Mutating a minibinder against a DUF4845 domain-containing protein from Nevskia

The target is a Nevskia DUF4845 domain-containing protein: MNLRKAQLGLTLWSGLYLFGSLGFFALCAIKIGPLYLNEFQINRAVRDVAAQSSVVGSEVDVTAVRSSLQRRWDIDYLRQLEPRDIKVIRTTGGLFLSYDYDAEVSLFANIIVVARFKADIPLRAVPGG

The starting binder is: QKKEEEEEEEKIIEAIVEAIVKAQAKFLKPHVDHLNKNGDPGGVLLVYAVIALTYKVAKKALKKLAKQ

Predicted starting complex, target first:
Amino acid sequence: MNLRKAQLGLTLWSGLYLFGSLGFFALCAIKIGPLYLNEFQINRAVRDVAAQSSVVGSEVDVTAVRSSLQRRWDIDYLRQLEPRDIKVIRTTGGLFLSYDYDAEVSLFANIIVVARFKADIPLRAVPGG
Amino acid sequence: QKKEEEEEEEKIIEAIVEAIVKAQAKFLKPHVDHLNKNGDPGGVLLVYAVIALTYKVAKKALKKLAKQ
């Protein structure tokens, strides 16, 4: 009779759901977290390429940009987004490198989490060296 | 530079884990409210301890995965 009260509010069922929540949310971090880490690395790679690209009269050598991106992807083992899918777009604020992709991960069983990542990174008219 | 990149990665990891723990806290809030109404401060402390443990475990796991 006193065993339940001596457990500081811990019963078999409350213990299972409390520690189950630890397991579930830790699993979410392990499965979903890497999608955000990969996007962080993609964003940084695109920013670095954009900072090194030359823009002349609102024009840029797309092939050179894609070659630089491909080298970054090879070095950093970036996933889910291919360099060819990064677009050069023209806006009233200038030229941008733009990406918009879906990252997927299987959480458990037949449940898949999809995170959509979108960014527009400005190209600067800064001579590359 | 390597140190600066590691600090930026650390901040992203902390933001991710914080979001996870906030979701956990929201999930557990009705149970914390019930424990407070029943005068069970030991139970409330246990819930917060589990949330803190989740933060530590998730952060360690993500840091390990980020190094791969």

The structures and binding effects described here may be plausible, but they are computed predictions, not measurements.

Design 1. Would I regret ordering L28Y, L62M and L65I in the starting binder, our first template? Result: Probably; predicted binding gets far worse. Binder Tyr28 keeps leucine's contacts with target Tyr17 and Leu18 and adds hydrogen bonds to target Ser21 and the Leu18 backbone. On the second helix, Met62 trades target Pro34 for Ala29 and Leu37, while Ile65 picks up Pro34. Binder Gln24 loses its own bond to target Ser21, so the tyrosine may be displacing a useful partner.

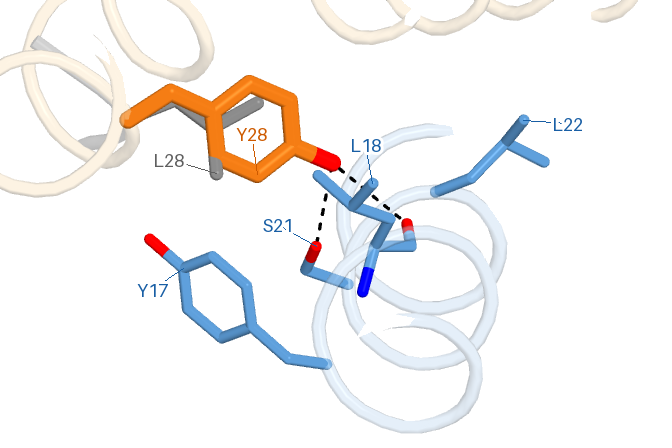
L28Y beside target Tyr17, Leu18 and Ser21, with the old side chain gray, the new one orange and target residues blue. Here and below, any dashes link polar atoms that lie close in one sampled model; the text follows the consensus of the predictions, so the two can differ.

Design 2. Could you tell me whether E5D, I16L and A66P lose or gain affinity relative to the template? Result: They lose a great deal of predicted affinity. In the template, binder Glu5 rests against target Arg44, and binder Ile16 against target Gly33, Tyr36 and Leu37. The variant cannot be placed reliably, so its contacts are unknown. Leucine's different branching may fit poorly, and proline may disturb the end of the second helix.

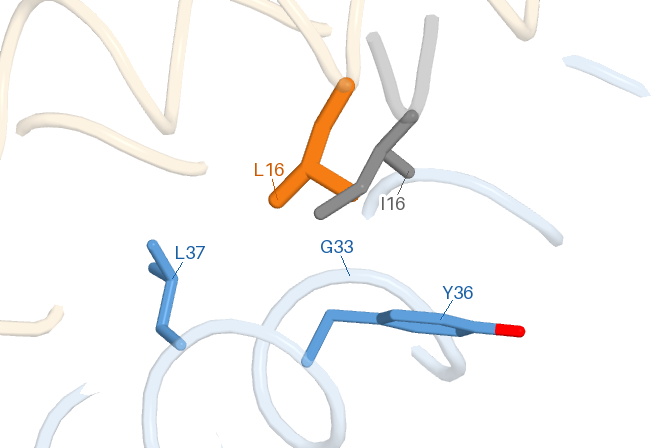
I16L beside target Gly33, Tyr36 and Leu37.

Design 3. Quick question: do E9N, I13Q and F27L make the binder bind better? Result: No, it is predicted to bind far worse, and no dependable complex emerges. Binder Glu9 only grazes the template's interface, but Ile13 covers target Leu37, and binder Phe27 lies against target Ser21 and Phe25. A polar glutamine and a smaller leucine plausibly weaken this largely hydrophobic packing.

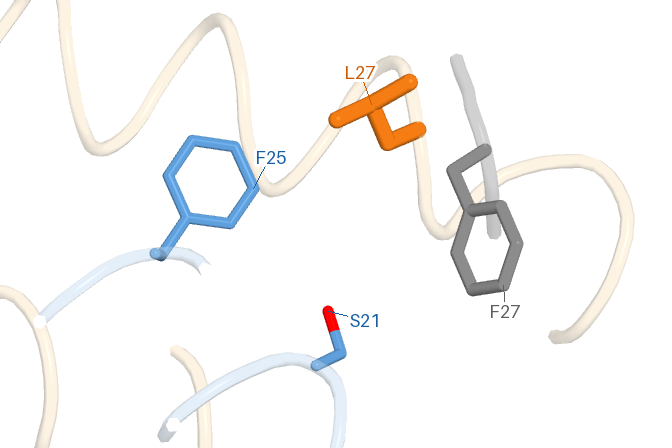
F27L beside target Ser21 and Phe25.

Design 4. Do I20T, Q24F and L65I strengthen the binder's hold? Result: No, modelled binding gets much weaker, with no trustworthy bound structure. In the template, binder Ile20 meets target Phe25, Cys28 and Ala29, binder Leu65 meets target Ile30, and binder Gln24 hydrogen-bonds to target Ser21. Phenylalanine cannot supply that bond, which is one possible cause.

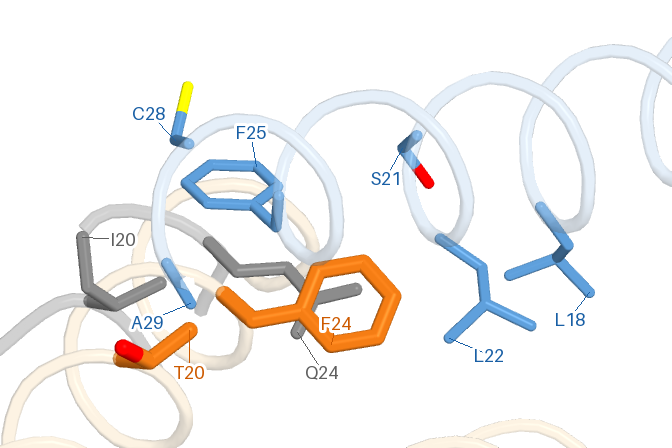
Q24F and I20T beside target Ser21, Phe25, Cys28 and Ala29.

Design 5. Would you kindly say whether the binder attaches better after I13M, I16L and L62Y? Result: No, it is expected to attach far less well. The original side chains together cover target Gly33, Pro34, Tyr36 and Leu37, while the variant's placement is uncertain. Glycine lets a neighboring helix come close, so a bulky tyrosine facing target Gly33 may lack room.

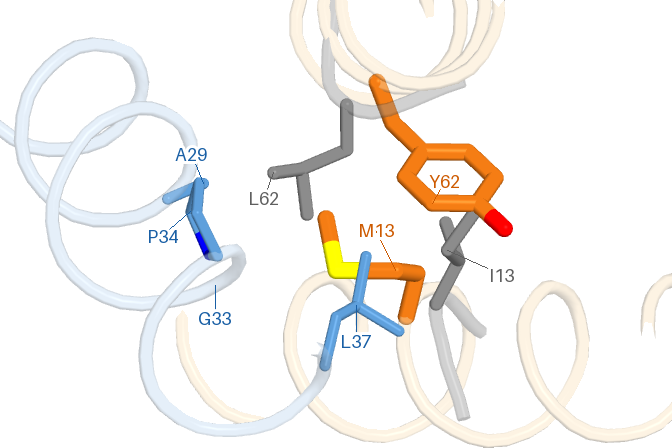
L62Y and I13M beside target Gly33, Pro34 and Leu37.

Design 6. Are I12M, D40S and L46F mutations I'd regret ordering? Result: Probably; computed binding gets worse. Binder Met12 extends from target Phe40 to Tyr36 and Leu37, and Ser40 in the binder's loop gains a hydrogen bond to the target's Gln7 backbone. Binder Phe46 trades target Leu10 for Phe19, which binder Val50 no longer touches. The added contacts bring no net benefit, and the cause of the decline is unclear.

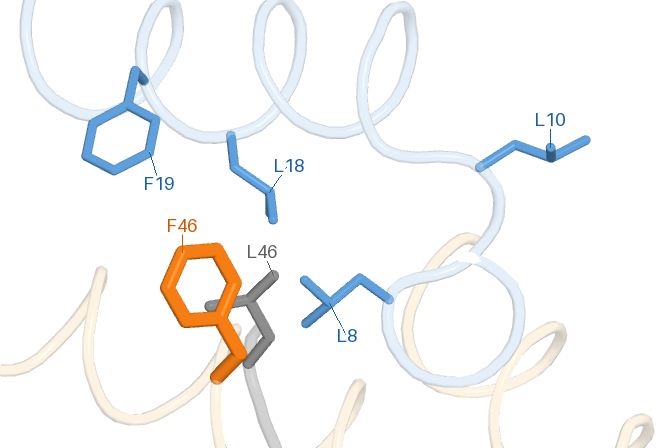
L46F beside target Leu10, Leu18 and Phe19.

Design 7. May I ask whether the Q24E, L46Y and V50L variant loses or gains affinity? Result: It loses heavily in the prediction, which settles on no convincing arrangement. Glutamate puts a charge where binder Gln24 meets target Ser21 and Phe25. The other mutations enlarge side chains that both touch target Leu18, so a buried charge or crowding could be responsible.

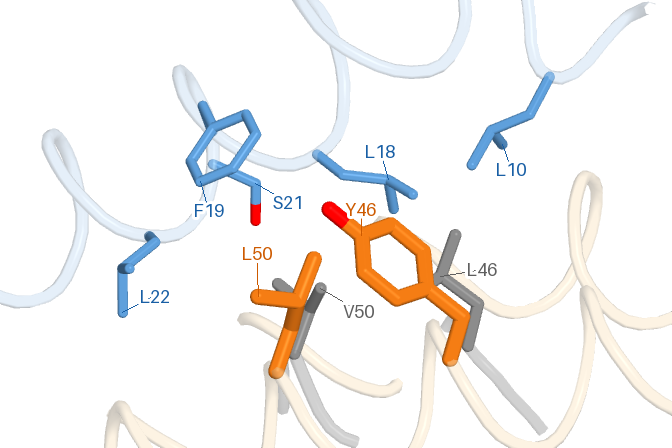
V50L and L46Y beside target Leu10, Leu18 and Phe19.

Design 8. Briefly, do E5R, I16P and L65M improve binding? Result: No, predicted binding is far worse, and the new contacts cannot be read reliably. Proline lacks the backbone hydrogen that a helix needs, so it may distort the first helix where binder Ile16 meets target Gly33, Tyr36 and Leu37. Binder Arg5 could also repel target Arg44, which the original glutamate touches.

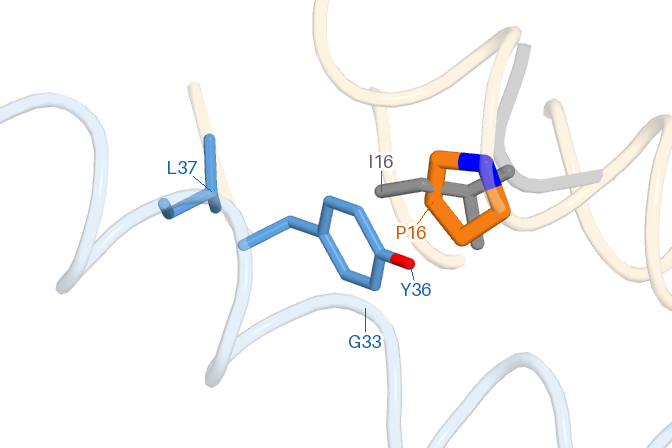
I16P beside target Gly33, Tyr36 and Leu37.

Design 9. Do I20T, V57I and L65I tighten the binder's grip? Result: Yes, they strengthen predicted binding, and this design becomes the template. The smaller binder Thr20 keeps target Phe25 and Ala29 but releases Cys28. Binder Ile57 only brushes the target, and Ile65 shifts from target Ile30 to Pro34. Binder Ala23 and Thr54 now reach target Phe25, suggesting a closer fit around its ring. Design 4 shares I20T and L65I, so its loss likely reflects having Q24F, lacking V57I, or both.

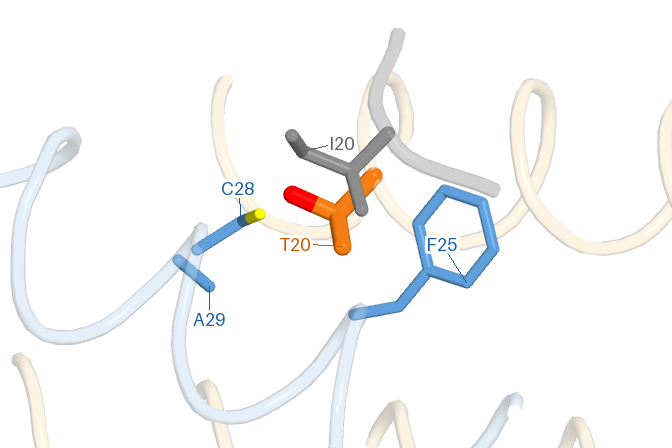
I20T beside target Phe25, Cys28 and Ala29.

Design 10. Would I regret adding E8M, D40T and L53F to the new template? Result: Probably; predicted binding drops sharply, leaving no credible complex. In the template, binder Glu8 touches target Phe40, binder Asp40 hydrogen-bonds to the target's Gly9 backbone, and binder Leu53 meets target Leu22. Threonine might break that loop bond, and a rigid phenylalanine might not fit leucine's space.

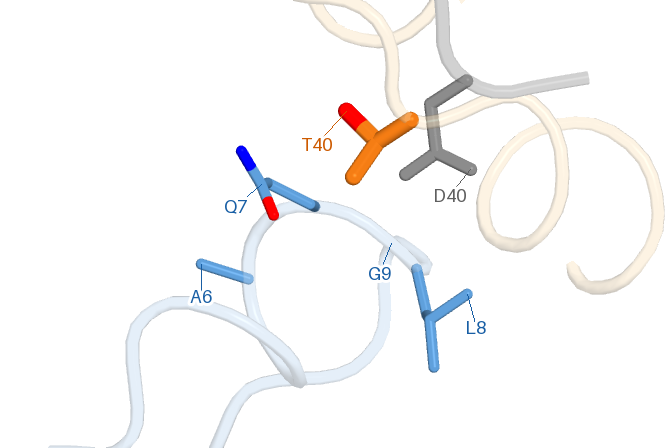
D40T, overlaid on the template's pose, near target Gln7, Leu8 and Gly9.

Design 11. Could you tell me whether D40G, A61V and L62I raise or lower affinity? Result: They lower computed affinity greatly, and the binder's position is unresolved. Glycine removes the loop side chain next to target Gly9. Binder Ala61 and Leu62 sit against target Ile30, Gly33 and Pro34 in the template, where side chains that branch near the backbone may fit awkwardly.

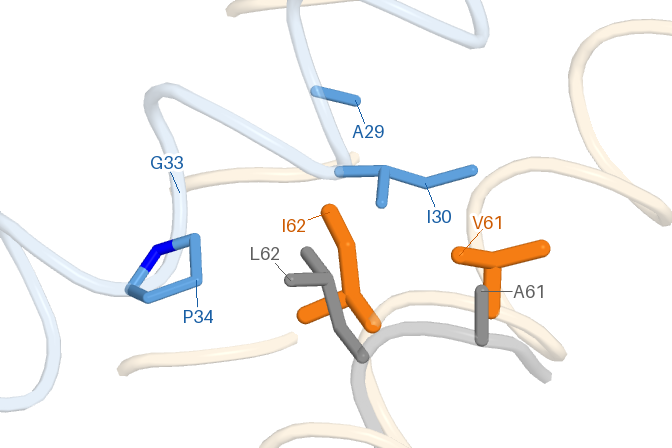
L62I and A61V, overlaid on the template's pose, near target Ile30, Gly33 and Pro34.

Design 12. Quick question: is binding better with F27M, D40S and T54V? Result: No, it is predicted to be far worse, without a reliable structure to inspect. The template's Phe27 lies against target Tyr17, Ser21 and Phe25, and binder Thr54 also touches that Phe25. Flexible methionine may be a poor substitute for a flat ring here, though the other mutations could matter too.

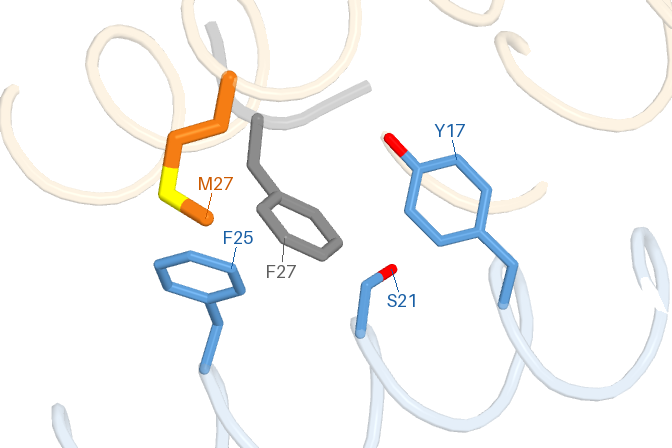
F27M, overlaid on the template's pose, near target Tyr17, Ser21 and Phe25.

Design 13. Do E9R, I16Y and F27I strengthen how the binder holds on? Result: No, modelled binding gets much weaker. Binder Arg9 settles against target Leu37 and Phe40. Binder Tyr16 leaves target Leu37, reaches Ala29 and Ile32, and hydrogen-bonds to the Cys28 backbone, while binder Thr20 loses target Ala29. Binder Ile27 gives up the ring's packing against target Tyr17 and Ser21. The disturbed packing may outweigh the additions.

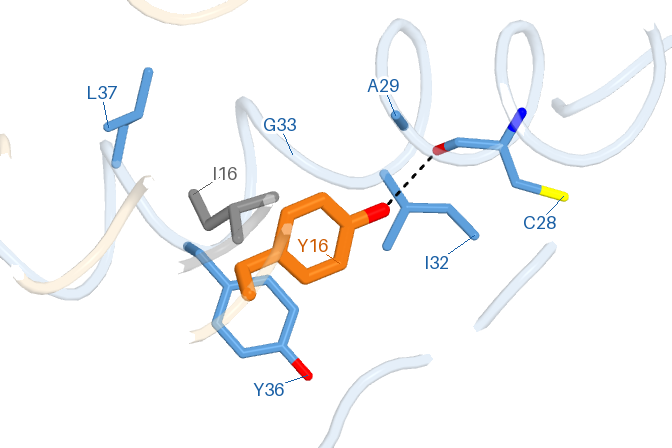
I16Y beside target Cys28, Ala29, Ile32, Gly33 and Tyr36.

Design 14. Would you kindly say whether the binder attaches better after I12L, L46Q and A58V? Result: Yes, it is predicted to attach better, and these mutations join the template. Binder Leu12 adds target Tyr36 to Leu37 and Phe40, and binder Val58 rests on target Ala26 and Ala29, where alanine hardly reaches. Binder Gln46 largely gives up target Leu10 and Leu18, and binder Ile16 loses target Tyr36 and Leu37. Better hydrophobic filling at positions 12 and 58 may outweigh such losses, but neither mutation is tested alone.

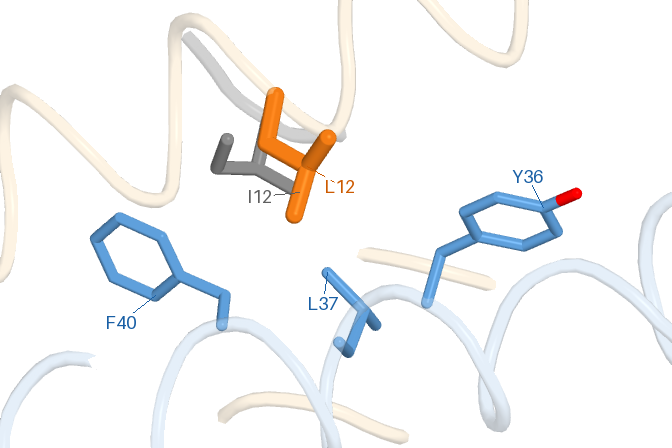
I12L beside target Tyr36, Leu37 and Phe40.

Design 15. Are E5D, E9M and V50A an order I'd regret? Result: Not really; predicted binding is about the same, and the template stays. Binder Asp5 keeps the salt bridge to target Arg44 while avoiding the like charge of target Asp48. Binder Met9 adds target Leu37 and Gln41, but binder Ala50 loses valine's packing against target Leu18 and Leu22. Gains and losses may cancel.

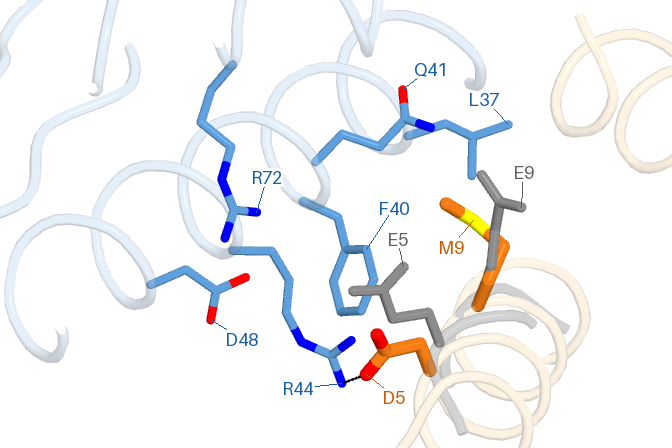
E5D and E9M beside target Leu37, Phe40, Gln41, Arg44 and Asp48.

Design 16. May I ask whether E9M, A23F and L28W lose or gain affinity against the template? Result: They lose predicted affinity. Binder Met9 again adds target Leu37 and Gln41, and binder Trp28 gains a hydrogen bond to target Ser21. However, binder Phe23 only skims target Phe25, where alanine packs, and binder Phe27 loses its backbone hydrogen bond to target Tyr17 and its contact with Ser21. The larger rings may push this stretch out of position.

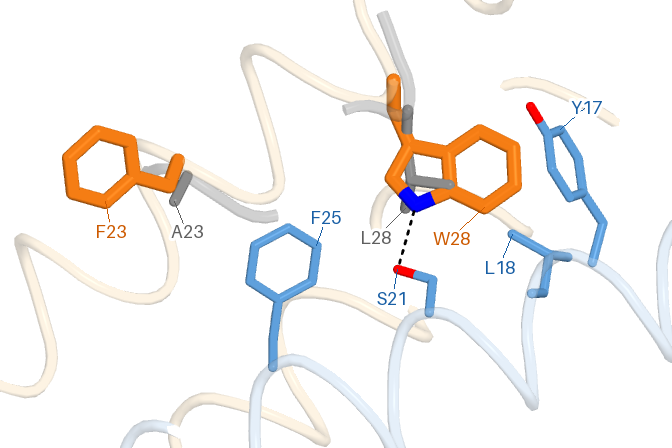
L28W and A23F beside target Tyr17, Leu18, Ser21 and Phe25.

Design 17. In short, do I13L, L28F and V50R make binding better? Result: No, computed binding is far worse, and no bound arrangement is dependable. The template's Val50 touches target Leu18 and Leu22, a greasy patch likely to suit a long, charged arginine poorly. Binder Phe28 also brings extra bulk to where leucine meets target Tyr17 and Leu18.

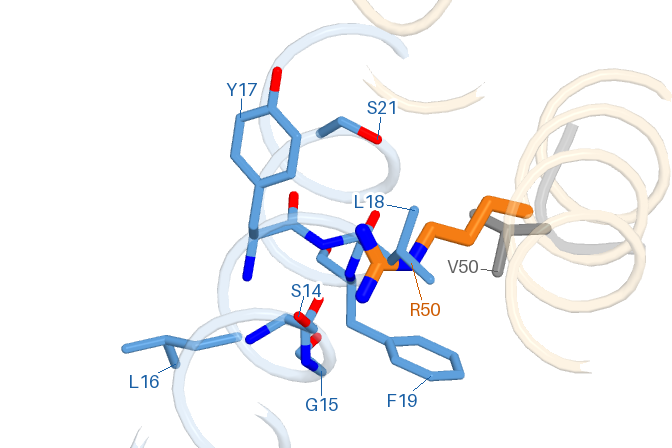
V50R, overlaid on the template's pose, near target Tyr17, Leu18 and Phe19.

Design 18. Do Q24V, L28H and V50A give the binder a firmer hold? Result: No, the predicted hold is much weaker. Binder Val24 keeps target Phe25 but loses glutamine's hydrogen bond to target Ser21, which binder His28 takes up. With the smaller Ala50, binder positions 50, 53 and 57 all lose target Leu22. The replacement bond apparently cannot offset these losses.

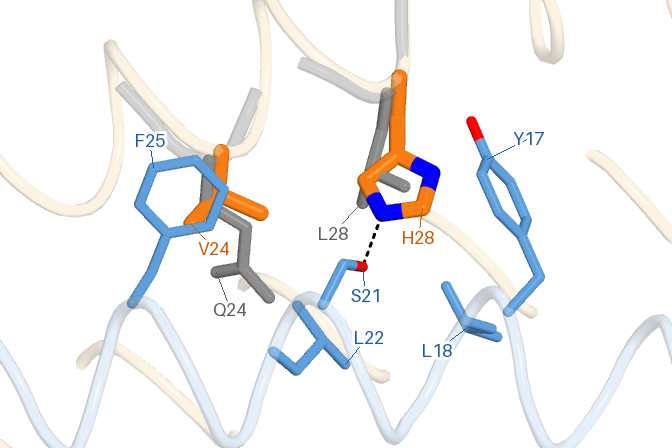
L28H and Q24V beside target Tyr17, Leu18, Ser21 and Phe25.

Design 19. Could you kindly say whether attachment improves after Q24H, L28A and V47D? Result: No, the binder is expected to attach far less well, and its placement is unclear. Binder Leu28 and Val47 both touch target Leu18 in the template. Shrinking one and charging the other probably spoils that hydrophobic cover, while histidine may not reproduce glutamine's bond to target Ser21.

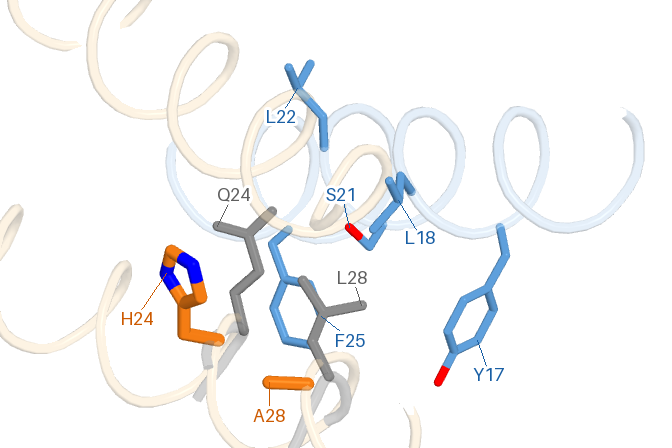
Q24H and L28A, overlaid on the template's pose, near target Tyr17, Leu18, Ser21 and Phe25.

The best predicted binder is design 14, carrying I12L, I20T, L46Q, V57I, A58V and L65I: QKKEEEEEEEKLIEAIVEATVKAQAKFLKPHVDHLNKNGDPGGVLQVYAVIALTYKIVKKALKKIAKQ

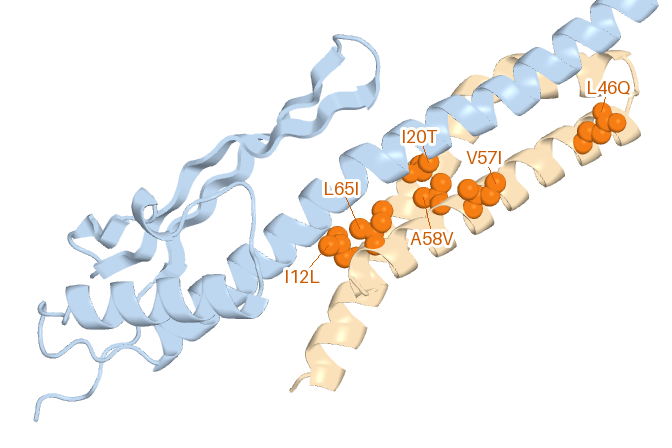
The final complex, with the target pale blue, the binder pale orange and side chains that differ from the start as orange spheres.

Against this target, the predictions favor two helices that cover a long hydrophobic surface with closely fitting side chains. On the first, they favor leucine at position 12 for target Tyr36, Leu37 and Phe40, isoleucine at 16 over target Gly33, and small residues at 20 and 23 beside target Phe25. Binder Phe27 and Leu28 cover the region around target Tyr17. On the second helix, aliphatic residues at 47, 50, 53 and 57 cover target Leu18 and Leu22, while those at 58, 61, 62 and 65 follow the target from Ala26 to Pro34. The favored polar contacts join binder Gln24 to target Ser21, and acidic binder residues 5 and 8 to target Arg44.

Because the mutations come in groups, warnings about single positions remain inferences. The predictions disfavor replacing binder Ile16, Gln24, Phe27, Leu28 or Leu62, placing proline in a helix, and putting charge at 47 or 50. They favor modest adjustments of shape over new aromatic rings, even when a ring brings an extra hydrogen bond.